User: The target is a RusA family crossover junction endodeoxyribonuclease from Bacillota.

Target sequence: MRNSFFIAMRVPTATHQEHKVSVVHGKPRFYEPPEVKDARQSYMAHLSKYAPREPWQGPIRLEVKFLYRDESLLTEWAWKTTKPDTDNMIKLLKDCMTRTGFWKDDCQVVSEQVEKFYSRDHEGVYIVVRTLA

Starting minibinder: DEAKIRKLLAQSKEVVAKANPEDRARVLEDAARFQGIRADGESSADEVNNAYLVLFIFVNSVRYRLRQ

Computed backbone of the complex, before any changes:
């Protein structure tokens, strides 16, 4: 079983590791950068319409392409070789996919491919979820 | 836009002819889904557009790898 979809949204350039620390009432606290909070909200809103009626069971392969729009490209497509790191980006997405009900626990994702590109025409997240028999 | 669709379907055929069997099968599946959604007349504009982008993004990622 395979589900493929695209989420048109701004892709964040800040990640969980860029949490800011402040002191509130004499205690340290972490808070997310606004860009990450906005991305989380967008993920939650968009993912809900593609989530299965029941969480998928068993082992899962996840494929993700992050597309950052750059209208100045001479070609349709180019690798993005700058921050953020893909491992940080995928943590936020998988958390949101868990919360919207794609699976019970993200440990079920036993295989994943994560790529990031500049795209001339499109910005967002391309997602493929496939159950492994 | 018919011109964009015609171009994408032509690019899809090029990939089908040149790509490895796994990529070819995915392009064929995504193209069939997109064409079926277009033809049924009951899918929303958002559903049609999403199926277009699913095909477009995969086809172009394969085309990029083939031109390396």
């Amino acid at each position: 079983m395979r589900n493929s979809f695209f989420i048109a949204m701004r892709v964040p350039t800040a990640t969980h590791q860029e949490h800011k620390v402040s002191v509130v009432h004499g205690k340290p606290r972490f808070y997310e950068p606004p860009e990450v909070k906005d991305a989380r909200q967008s993920y939650m809103a968009h993912l809900s319409k593609y989530a299965p009626r029941e969480p998928w069971q068993g082992p899962i392969r996840l494929e993700v392409k992050f597309l950052y729009r750059d209208e100045s490209l001479l070609t349709e497509w180019a690798w993005k070789t700058t921050k953020p790191d893909t491992d940080n980006m995928i943590k936020l997405l998988k958390d949101c996919m868990t919360r919207t009900g794609f699976w019970k626990d993200d440990c079920q994702v036993v295989s994943e491919q994560v790529e990031k590109f500049y795209s001339r025409d499109h910005e967002g997240v391309y997602i493929v979820v496939r159950t492994l028999a | 836009d018919e011109a964009k669709i015609r171009k994408l379907l032509a690019q899809s055929k090029e990939v089908v002819a040149k790509a490895n069997p796994e990529d070819r099968a995915r392009v064929l599946e995504d193209a069939a889904r997109f064409q079926g959604i277009r033809a049924d007349g009951e899918s929303s504009a958002d559903e049609v557009n999403n199926a277009y982008l699913v095909l477009f993004i995969f086809v172009n990622s394969v085309r990029y790898r083939l031109r390396q």

Advisor: All the structures and binding outcomes here come from computational prediction, not measurement.

User: What happens with glutamine in place of Asn60 and phenylalanine in place of Tyr64, both in the binder's third helix?

Advisor: Predicted affinity increases, and this becomes the parent sequence. Gln60 lies against the target's Trp77, as asparagine did, and Phe64 keeps tyrosine's contacts with the target's Trp77, Ala78, Trp79 and Phe117. The binder's Arg63 gains a salt bridge to the target's Glu76. Shedding a hydroxyl may suit such an aromatic patch, but neither replacement can be credited alone.

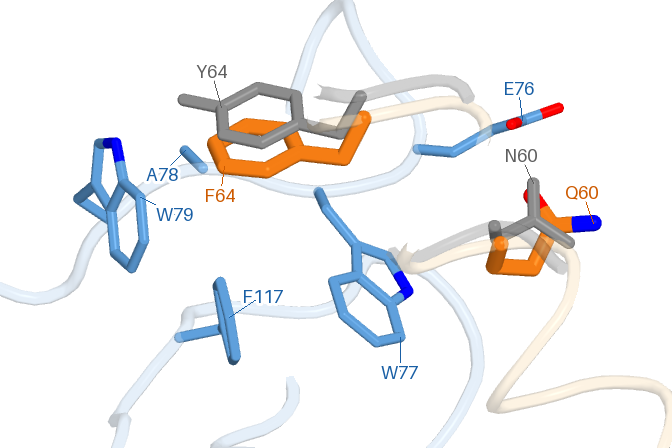
Gln60 and Phe64 near the target's Glu76, Trp77, Ala78, Trp79 and Phe117, with old side chains gray, new ones orange and target residues blue. Each close-up shows one of several predicted models, with close polar atoms joined by dashes; only those that persist from model to model count as bonds in the text.

User: How about methionine in place of both Phe58 and Phe64?

Advisor: Predicted affinity decreases sharply, so the parent sequence stays. Phe58 rested against the target's Tyr126, which methionine only grazes. Met64 reaches the same target residues as phenylalanine, but a flexible chain may fit them less well than a flat ring. This step cannot separate the two effects.

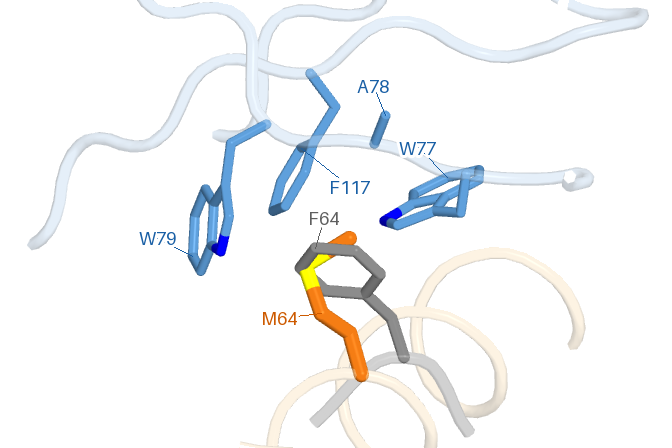
Methionine in place of Phe64, with the target's Trp77, Ala78, Trp79 and Phe117.

User: And leucine in place of Gln60, with isoleucine in place of Arg67?

Advisor: Predicted affinity is essentially unchanged, and the pair is not kept. Leu60 still meets the target's Trp77 and adds contact with its Glu76. Near the end of the third helix, Arg67 only brushed Glu76, and isoleucine makes no lasting contact, so there was probably little to lose there.

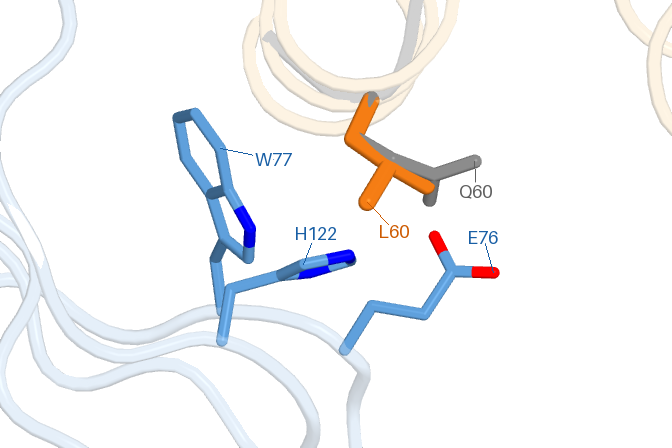
Leucine in place of Gln60, with the target's Glu76, Trp77 and His122.

User: What does glutamate in place of Phe58 do?

Advisor: It leaves predicted affinity about level and is not carried forward. Glu58 stays against the target's Tyr126 and adds a hydrogen bond to it. The binder's Gln60 gains hydrogen bonds to the target's Trp77 and Asp121, while its Asn50 loses one to the backbone of the target's Phe6. Gains and losses may cancel, and position 58 does not seem to need a ring.

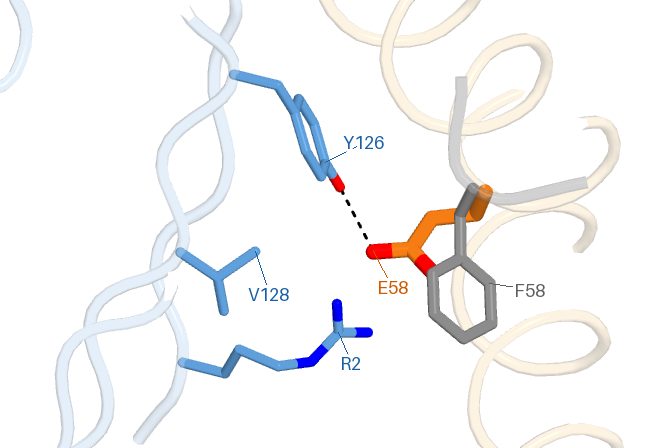
Glutamate in place of Phe58, with the target's Arg2, Tyr126 and Val128.

User: What about histidine in place of Phe56?

Advisor: Predicted affinity increases, making this the new parent sequence. Phe56, in the third helix, simply leaned on His122 in a target loop, whereas histidine hydrogen-bonds to it. The binder's Gln60 also touches the target's Glu76 and bonds to its Trp77 and Asp121, though Phe64 loses touch with the target's Ala78. A polar ring plausibly suits this polar loop. The Gln60 bonds also appeared in the previous step without benefit, so they are unlikely to be the whole explanation.

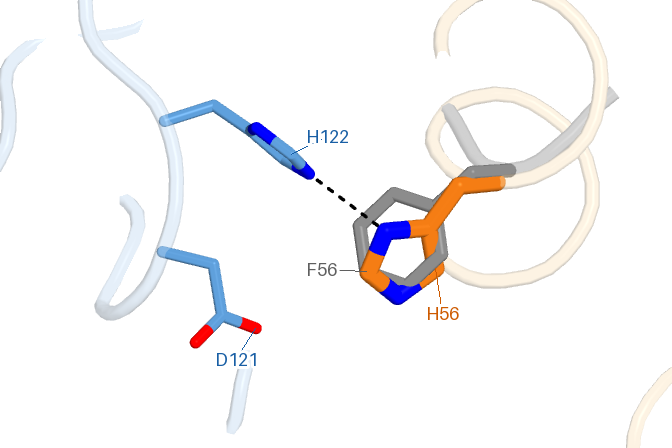
Histidine in place of Phe56, with the target's Asp121 and His122.

User: What comes of proline in place of Glu29 and histidine in place of Gln60?

Advisor: A decrease in predicted affinity, so both are dropped. Glu29, in the binder's second helix, formed a salt bridge with the target's Arg2. Proline loses it and may also strain the helix. His60 remains against the target's Glu76 and Trp77 but lacks glutamine's hydrogen bonds to Trp77 and Asp121. Either replacement could be responsible.

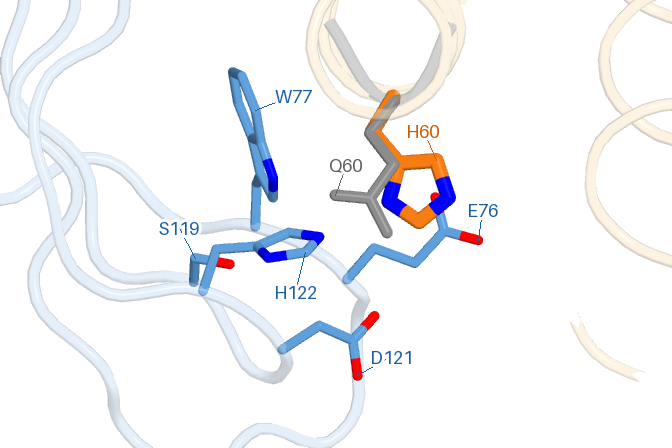
Histidine in place of Gln60, with the target's Glu76, Trp77, Ser119, Asp121 and His122.

User: Next, valine in place of Ile57 and leucine in place of Phe64?

Advisor: Predicted affinity decreases, and the parent sequence stands. Ile57 sits amid the target's Phe6, Leu67, Trp77, His122 and Tyr126, and the shorter valine no longer reaches Leu67 or His122. Leu64 gives up the target's Trp77 while picking up Ala78. Both hydrophobic sites are probably less well filled, though the blame cannot be divided here.

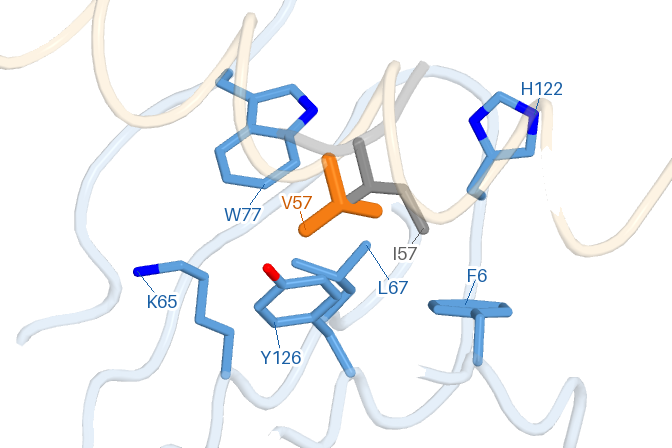
Valine in place of Ile57, with the target's Phe6, Lys65, Leu67, Trp77, His122 and Tyr126.

User: How does the binder fare with tryptophan in place of Asp30 and methionine in place of Ser61?

Advisor: There is a large decrease in predicted affinity, and neither is kept. In the second helix, Trp30 trades aspartate's salt bridge with the target's Arg2 for contact with Arg2 and Ser4 and a hydrogen bond to Tyr126. Met61 keeps serine's contact with the target's Trp77 and extends to its Lys65. The lost charge pair or the added bulk may outweigh these new contacts.

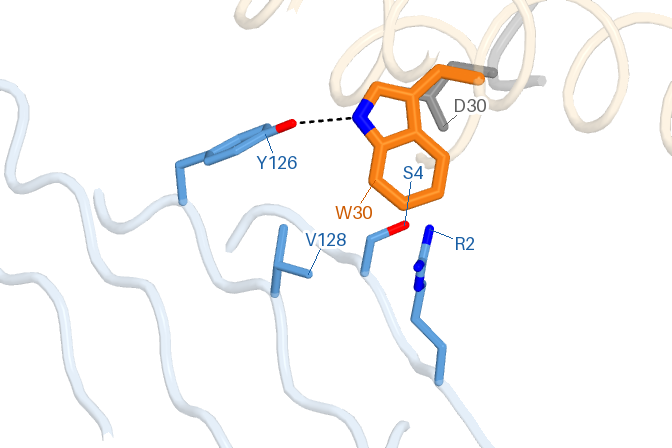
Tryptophan in place of Asp30, with the target's Arg2, Ser4, Tyr126 and Val128.

User: And tyrosine in place of Arg26, with tryptophan in place of Ile57?

Advisor: Predicted affinity decreases steeply, so the parent sequence is retained. Arg26, in the second helix, made a salt bridge to the target's Glu63 and a hydrogen bond to its Tyr126, whereas tyrosine only lies against the target's Arg2. Trp57 leaves the target's Phe6 and His122 for Lys65 and Phe117, and the binder settles in a different position. Tryptophan may be too large here, although losing the arginine could matter as much.

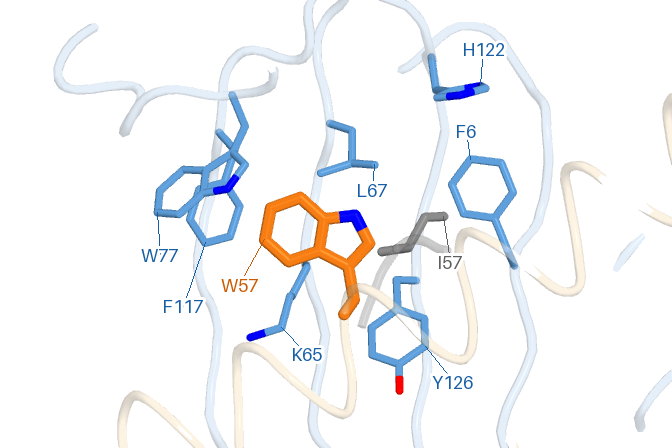
Tryptophan in place of Ile57, with the target's Phe6, Lys65, Leu67, Trp77, Phe117, His122 and Tyr126.

User: What about glutamate in place of Gln68?

Advisor: Predicted affinity holds steady, and the replacement is not adopted. This residue ends the binder chain, and both side chains only skim the target's Trp79, so the added charge seems to have little to act on.

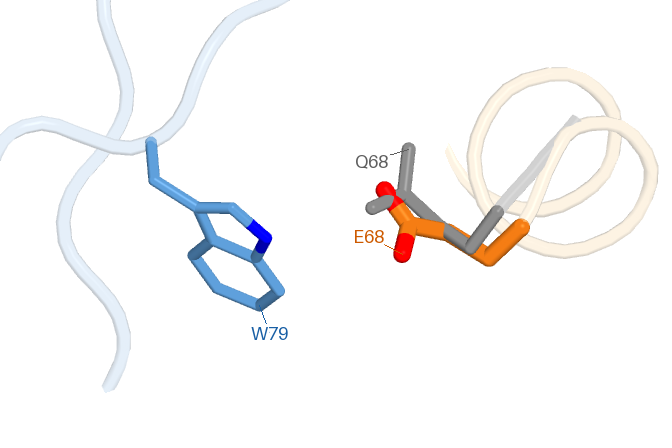
Glutamate in place of Gln68, with the target's Trp79.

User: What follows from glycine in place of Asp30 and methionine in place of Ile57?

Advisor: Predicted affinity decreases, and the pair is set aside. Glycine removes the salt bridge to the target's Arg2 and tends to loosen a helix. Met57 loses the target's Trp77 while keeping isoleucine's other partners. Both are plausible costs, and this step does not tell them apart.

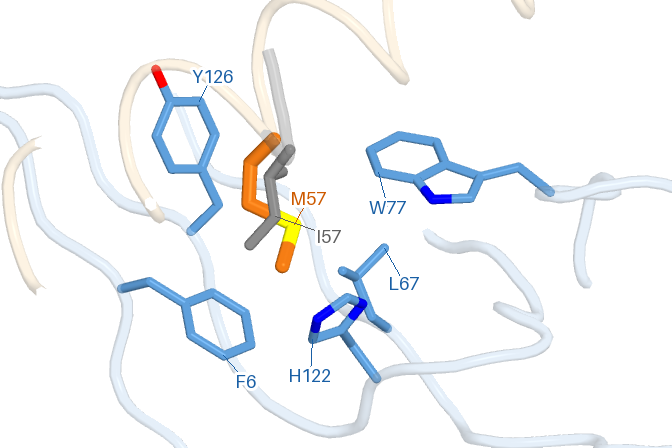
Methionine in place of Ile57, with the target's Phe6, Leu67, Trp77, His122 and Tyr126.

User: And leucine in place of Phe64 on its own?

Advisor: This brings a large decrease in predicted affinity, so Phe64 stays. Leucine touches the target's Ala78, Trp79 and Phe117 but misses Trp77, and the binder's Gln60 loses its hydrogen bond to that same tryptophan. Hydrophobicity alone appears insufficient at position 64. The contacts do not explain why the decrease was smaller when Val57 accompanied this replacement.

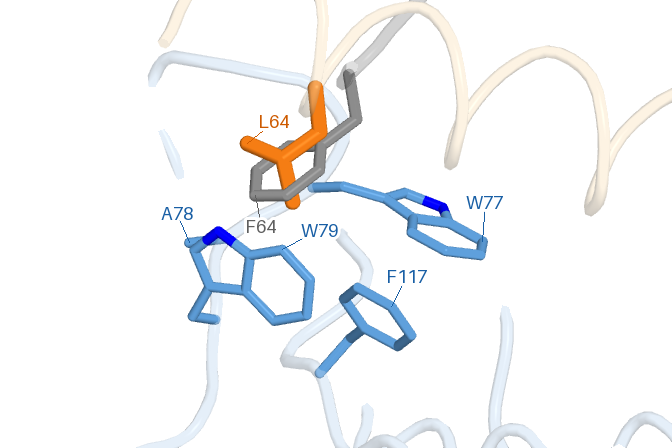
Leucine in place of Phe64, with the target's Trp77, Ala78, Trp79 and Phe117.

User: How about tyrosine in place of Leu53 and threonine in place of Val54?

Advisor: Predicted affinity barely moves, and the parent sequence is unchanged. Both residues sit in the third helix. Tyr53 keeps leucine's contact with the target's Phe6 and adds His122, while Thr54, shaped much like valine, keeps the target's Ser4 and Phe5 and adds Tyr126. This stretch seems to tolerate more polar side chains without rewarding the extra contact.

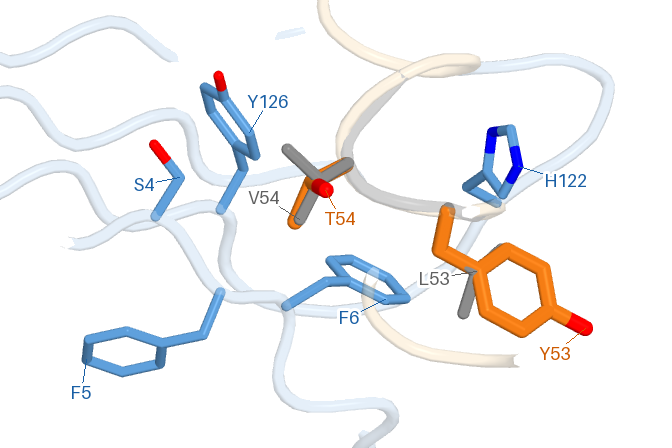
Tyr53 and Thr54 with the target's Ser4, Phe5, Phe6, His122 and Tyr126.

User: What happens with tyrosine in place of Phe58 and valine in place of Phe64?

Advisor: Predicted affinity decreases greatly, and both are discarded. In this parent sequence Phe58 hardly reaches the target's Tyr126, and tyrosine meets the target's Lys65 instead. Val64 still touches the target's Trp77, Trp79 and Phe117 but offers far less surface than a ring. Given the leucine result, valine is the likelier cause, though it is not isolated.

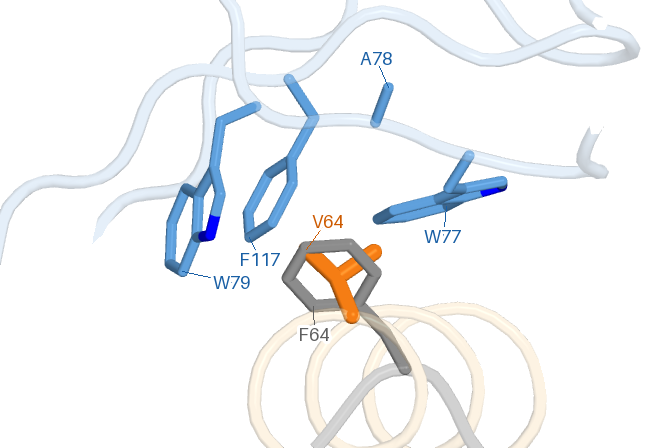
Valine in place of Phe64, with the target's Trp77, Ala78, Trp79 and Phe117.

User: And glutamate in place of Pro21?

Advisor: No real change in predicted affinity results, so proline remains. The position lies in the binder's second helix, and neither side chain has sustained contact with the target, which probably explains the indifference.

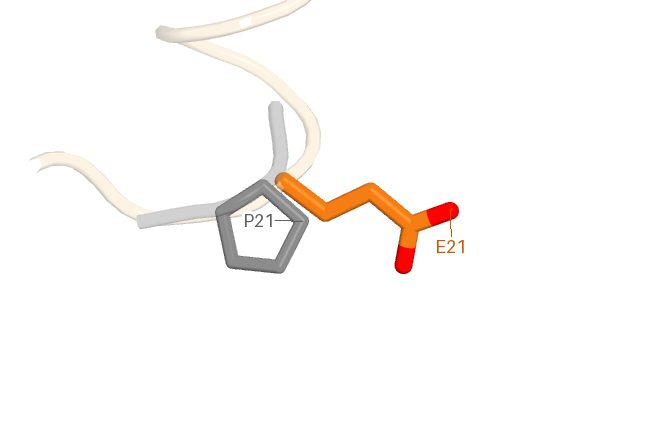
Glutamate in place of Pro21, with no target residue near enough to be drawn.

User: What does methionine in place of Phe64 do by itself?

Advisor: Predicted affinity decreases sharply, and the parent sequence keeps its phenylalanine. Methionine touches the target's Trp77, Trp79 and Phe117, as the ring did, and Ala78 too. However, the binder's Gln60 loses its hydrogen bonds to the target's Trp77 and Asp121. Touching the same residues is apparently not enough, and a rigid aromatic face may both fit this patch better and steady its neighbors.

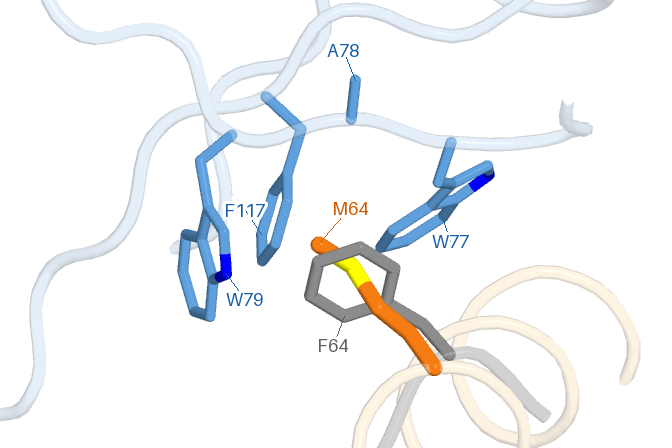
Methionine in place of Phe64, with the target's Trp77, Ala78, Trp79 and Phe117.

User: What about arginine in place of Ser61?

Advisor: Predicted affinity decreases, so serine is retained. Ser61 sits against the target's Trp77. Arginine keeps that contact and reaches the target's Phe117, but brings a positive charge near the target's Lys65. Repulsion may contribute, and so may crowding, since uncharged Met61 was also part of an unfavorable step.

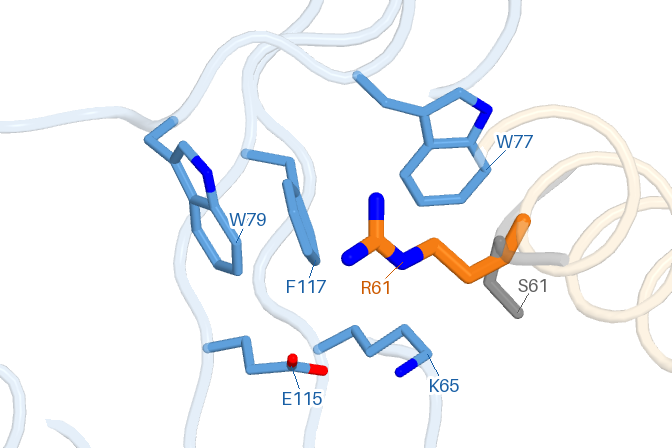
Arginine in place of Ser61, with the target's Lys65, Trp77, Trp79, Glu115 and Phe117.

User: And methionine in place of Ile57, with tyrosine in place of Phe58?

Advisor: The pair decreases predicted affinity and is not kept. Met57 again loses the target's Trp77, while Tyr58, like phenylalanine, scarcely meets the target's Tyr126. The hydrogen bond from the binder's His56 to the target's His122 also disappears. With so little changing at position 58, methionine is the more probable cause, perhaps fitting less snugly than branched isoleucine.

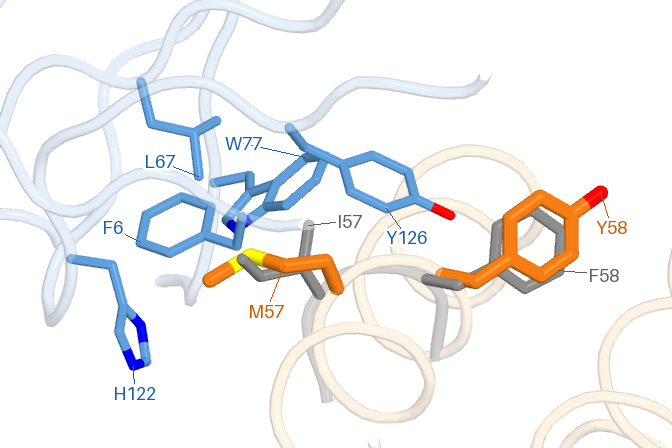
Met57 and Tyr58 with the target's Phe6, Leu67, Trp77, His122 and Tyr126.

User: How does glutamate in place of Leu53 fare?

Advisor: Predicted affinity stays about the same, and the replacement is not carried forward. Glu53 keeps leucine's contact with the target's Phe6 and forms a hydrogen bond to its His122, while the binder's His56 loses its own bond to that residue. One bond seems simply to substitute for the other.

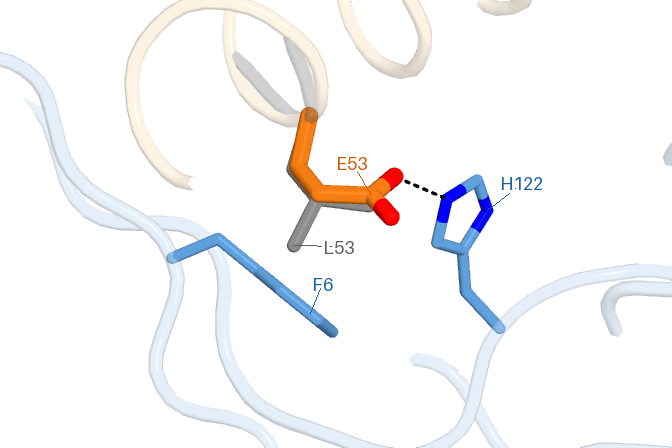
Glutamate in place of Leu53, with the target's Phe6 and His122.

User: Which design is best overall?

Advisor: It is the one with histidine in place of Phe56, glutamine in place of Asn60 and phenylalanine in place of Tyr64. Its predicted affinity is far higher than that of the starting design, and its interface is modelled with confidence.

Final sequence: DEAKIRKLLAQSKEVVAKANPEDRARVLEDAARFQGIRADGESSADEVNNAYLVLHIFVQSVRFRLRQ

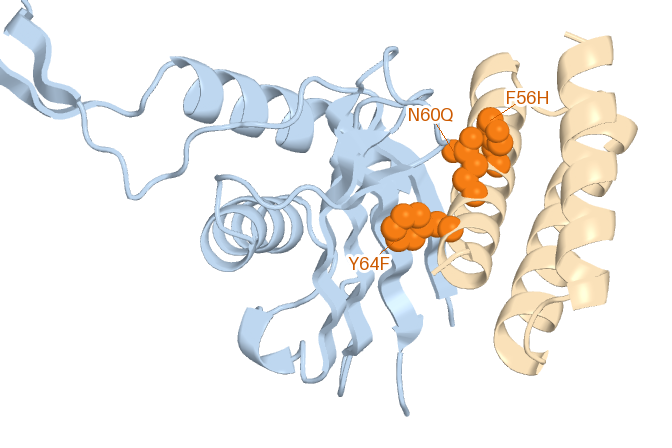
The whole final complex, with the target pale blue, the binder pale orange and the side chains that differ from the start as orange spheres.

User: So what does this target want from a binder?

Advisor: The predictions favor a helix that lays well-fitted hydrophobic side chains on the target's aromatic residues. The clearest case is phenylalanine at binder position 64, against the target's Trp77, Trp79 and Phe117. Isoleucine appears to suit position 57, among the target's Phe6, Leu67, Trp77, His122 and Tyr126, although it was only ever replaced alongside another residue.

Around these, the predictions favor polar partners: histidine at 56 for the target's His122, and a small serine at 61 beside its Trp77. Glutamine at 60 bonds to the target's Trp77 and Asp121, though leucine was tolerated there in an earlier parent sequence. The best design also keeps Asn50 bonded to the target's Phe6 backbone and Tyr50, and has salt bridges from Arg26 to the target's Glu63, from Glu29 and Asp30 to its Arg2, and from Arg63 to its Glu76. Binder positions 21, 53, 54, 58, 67 and 68 each accepted a replacement with little predicted effect.

The predictions argue against non-aromatic side chains at 64 and arginine at 61. Less firmly, because the evidence comes from paired replacements, they disfavor a smaller, larger or more flexible residue at 57 and the removal of the charges at 26, 29 and 30.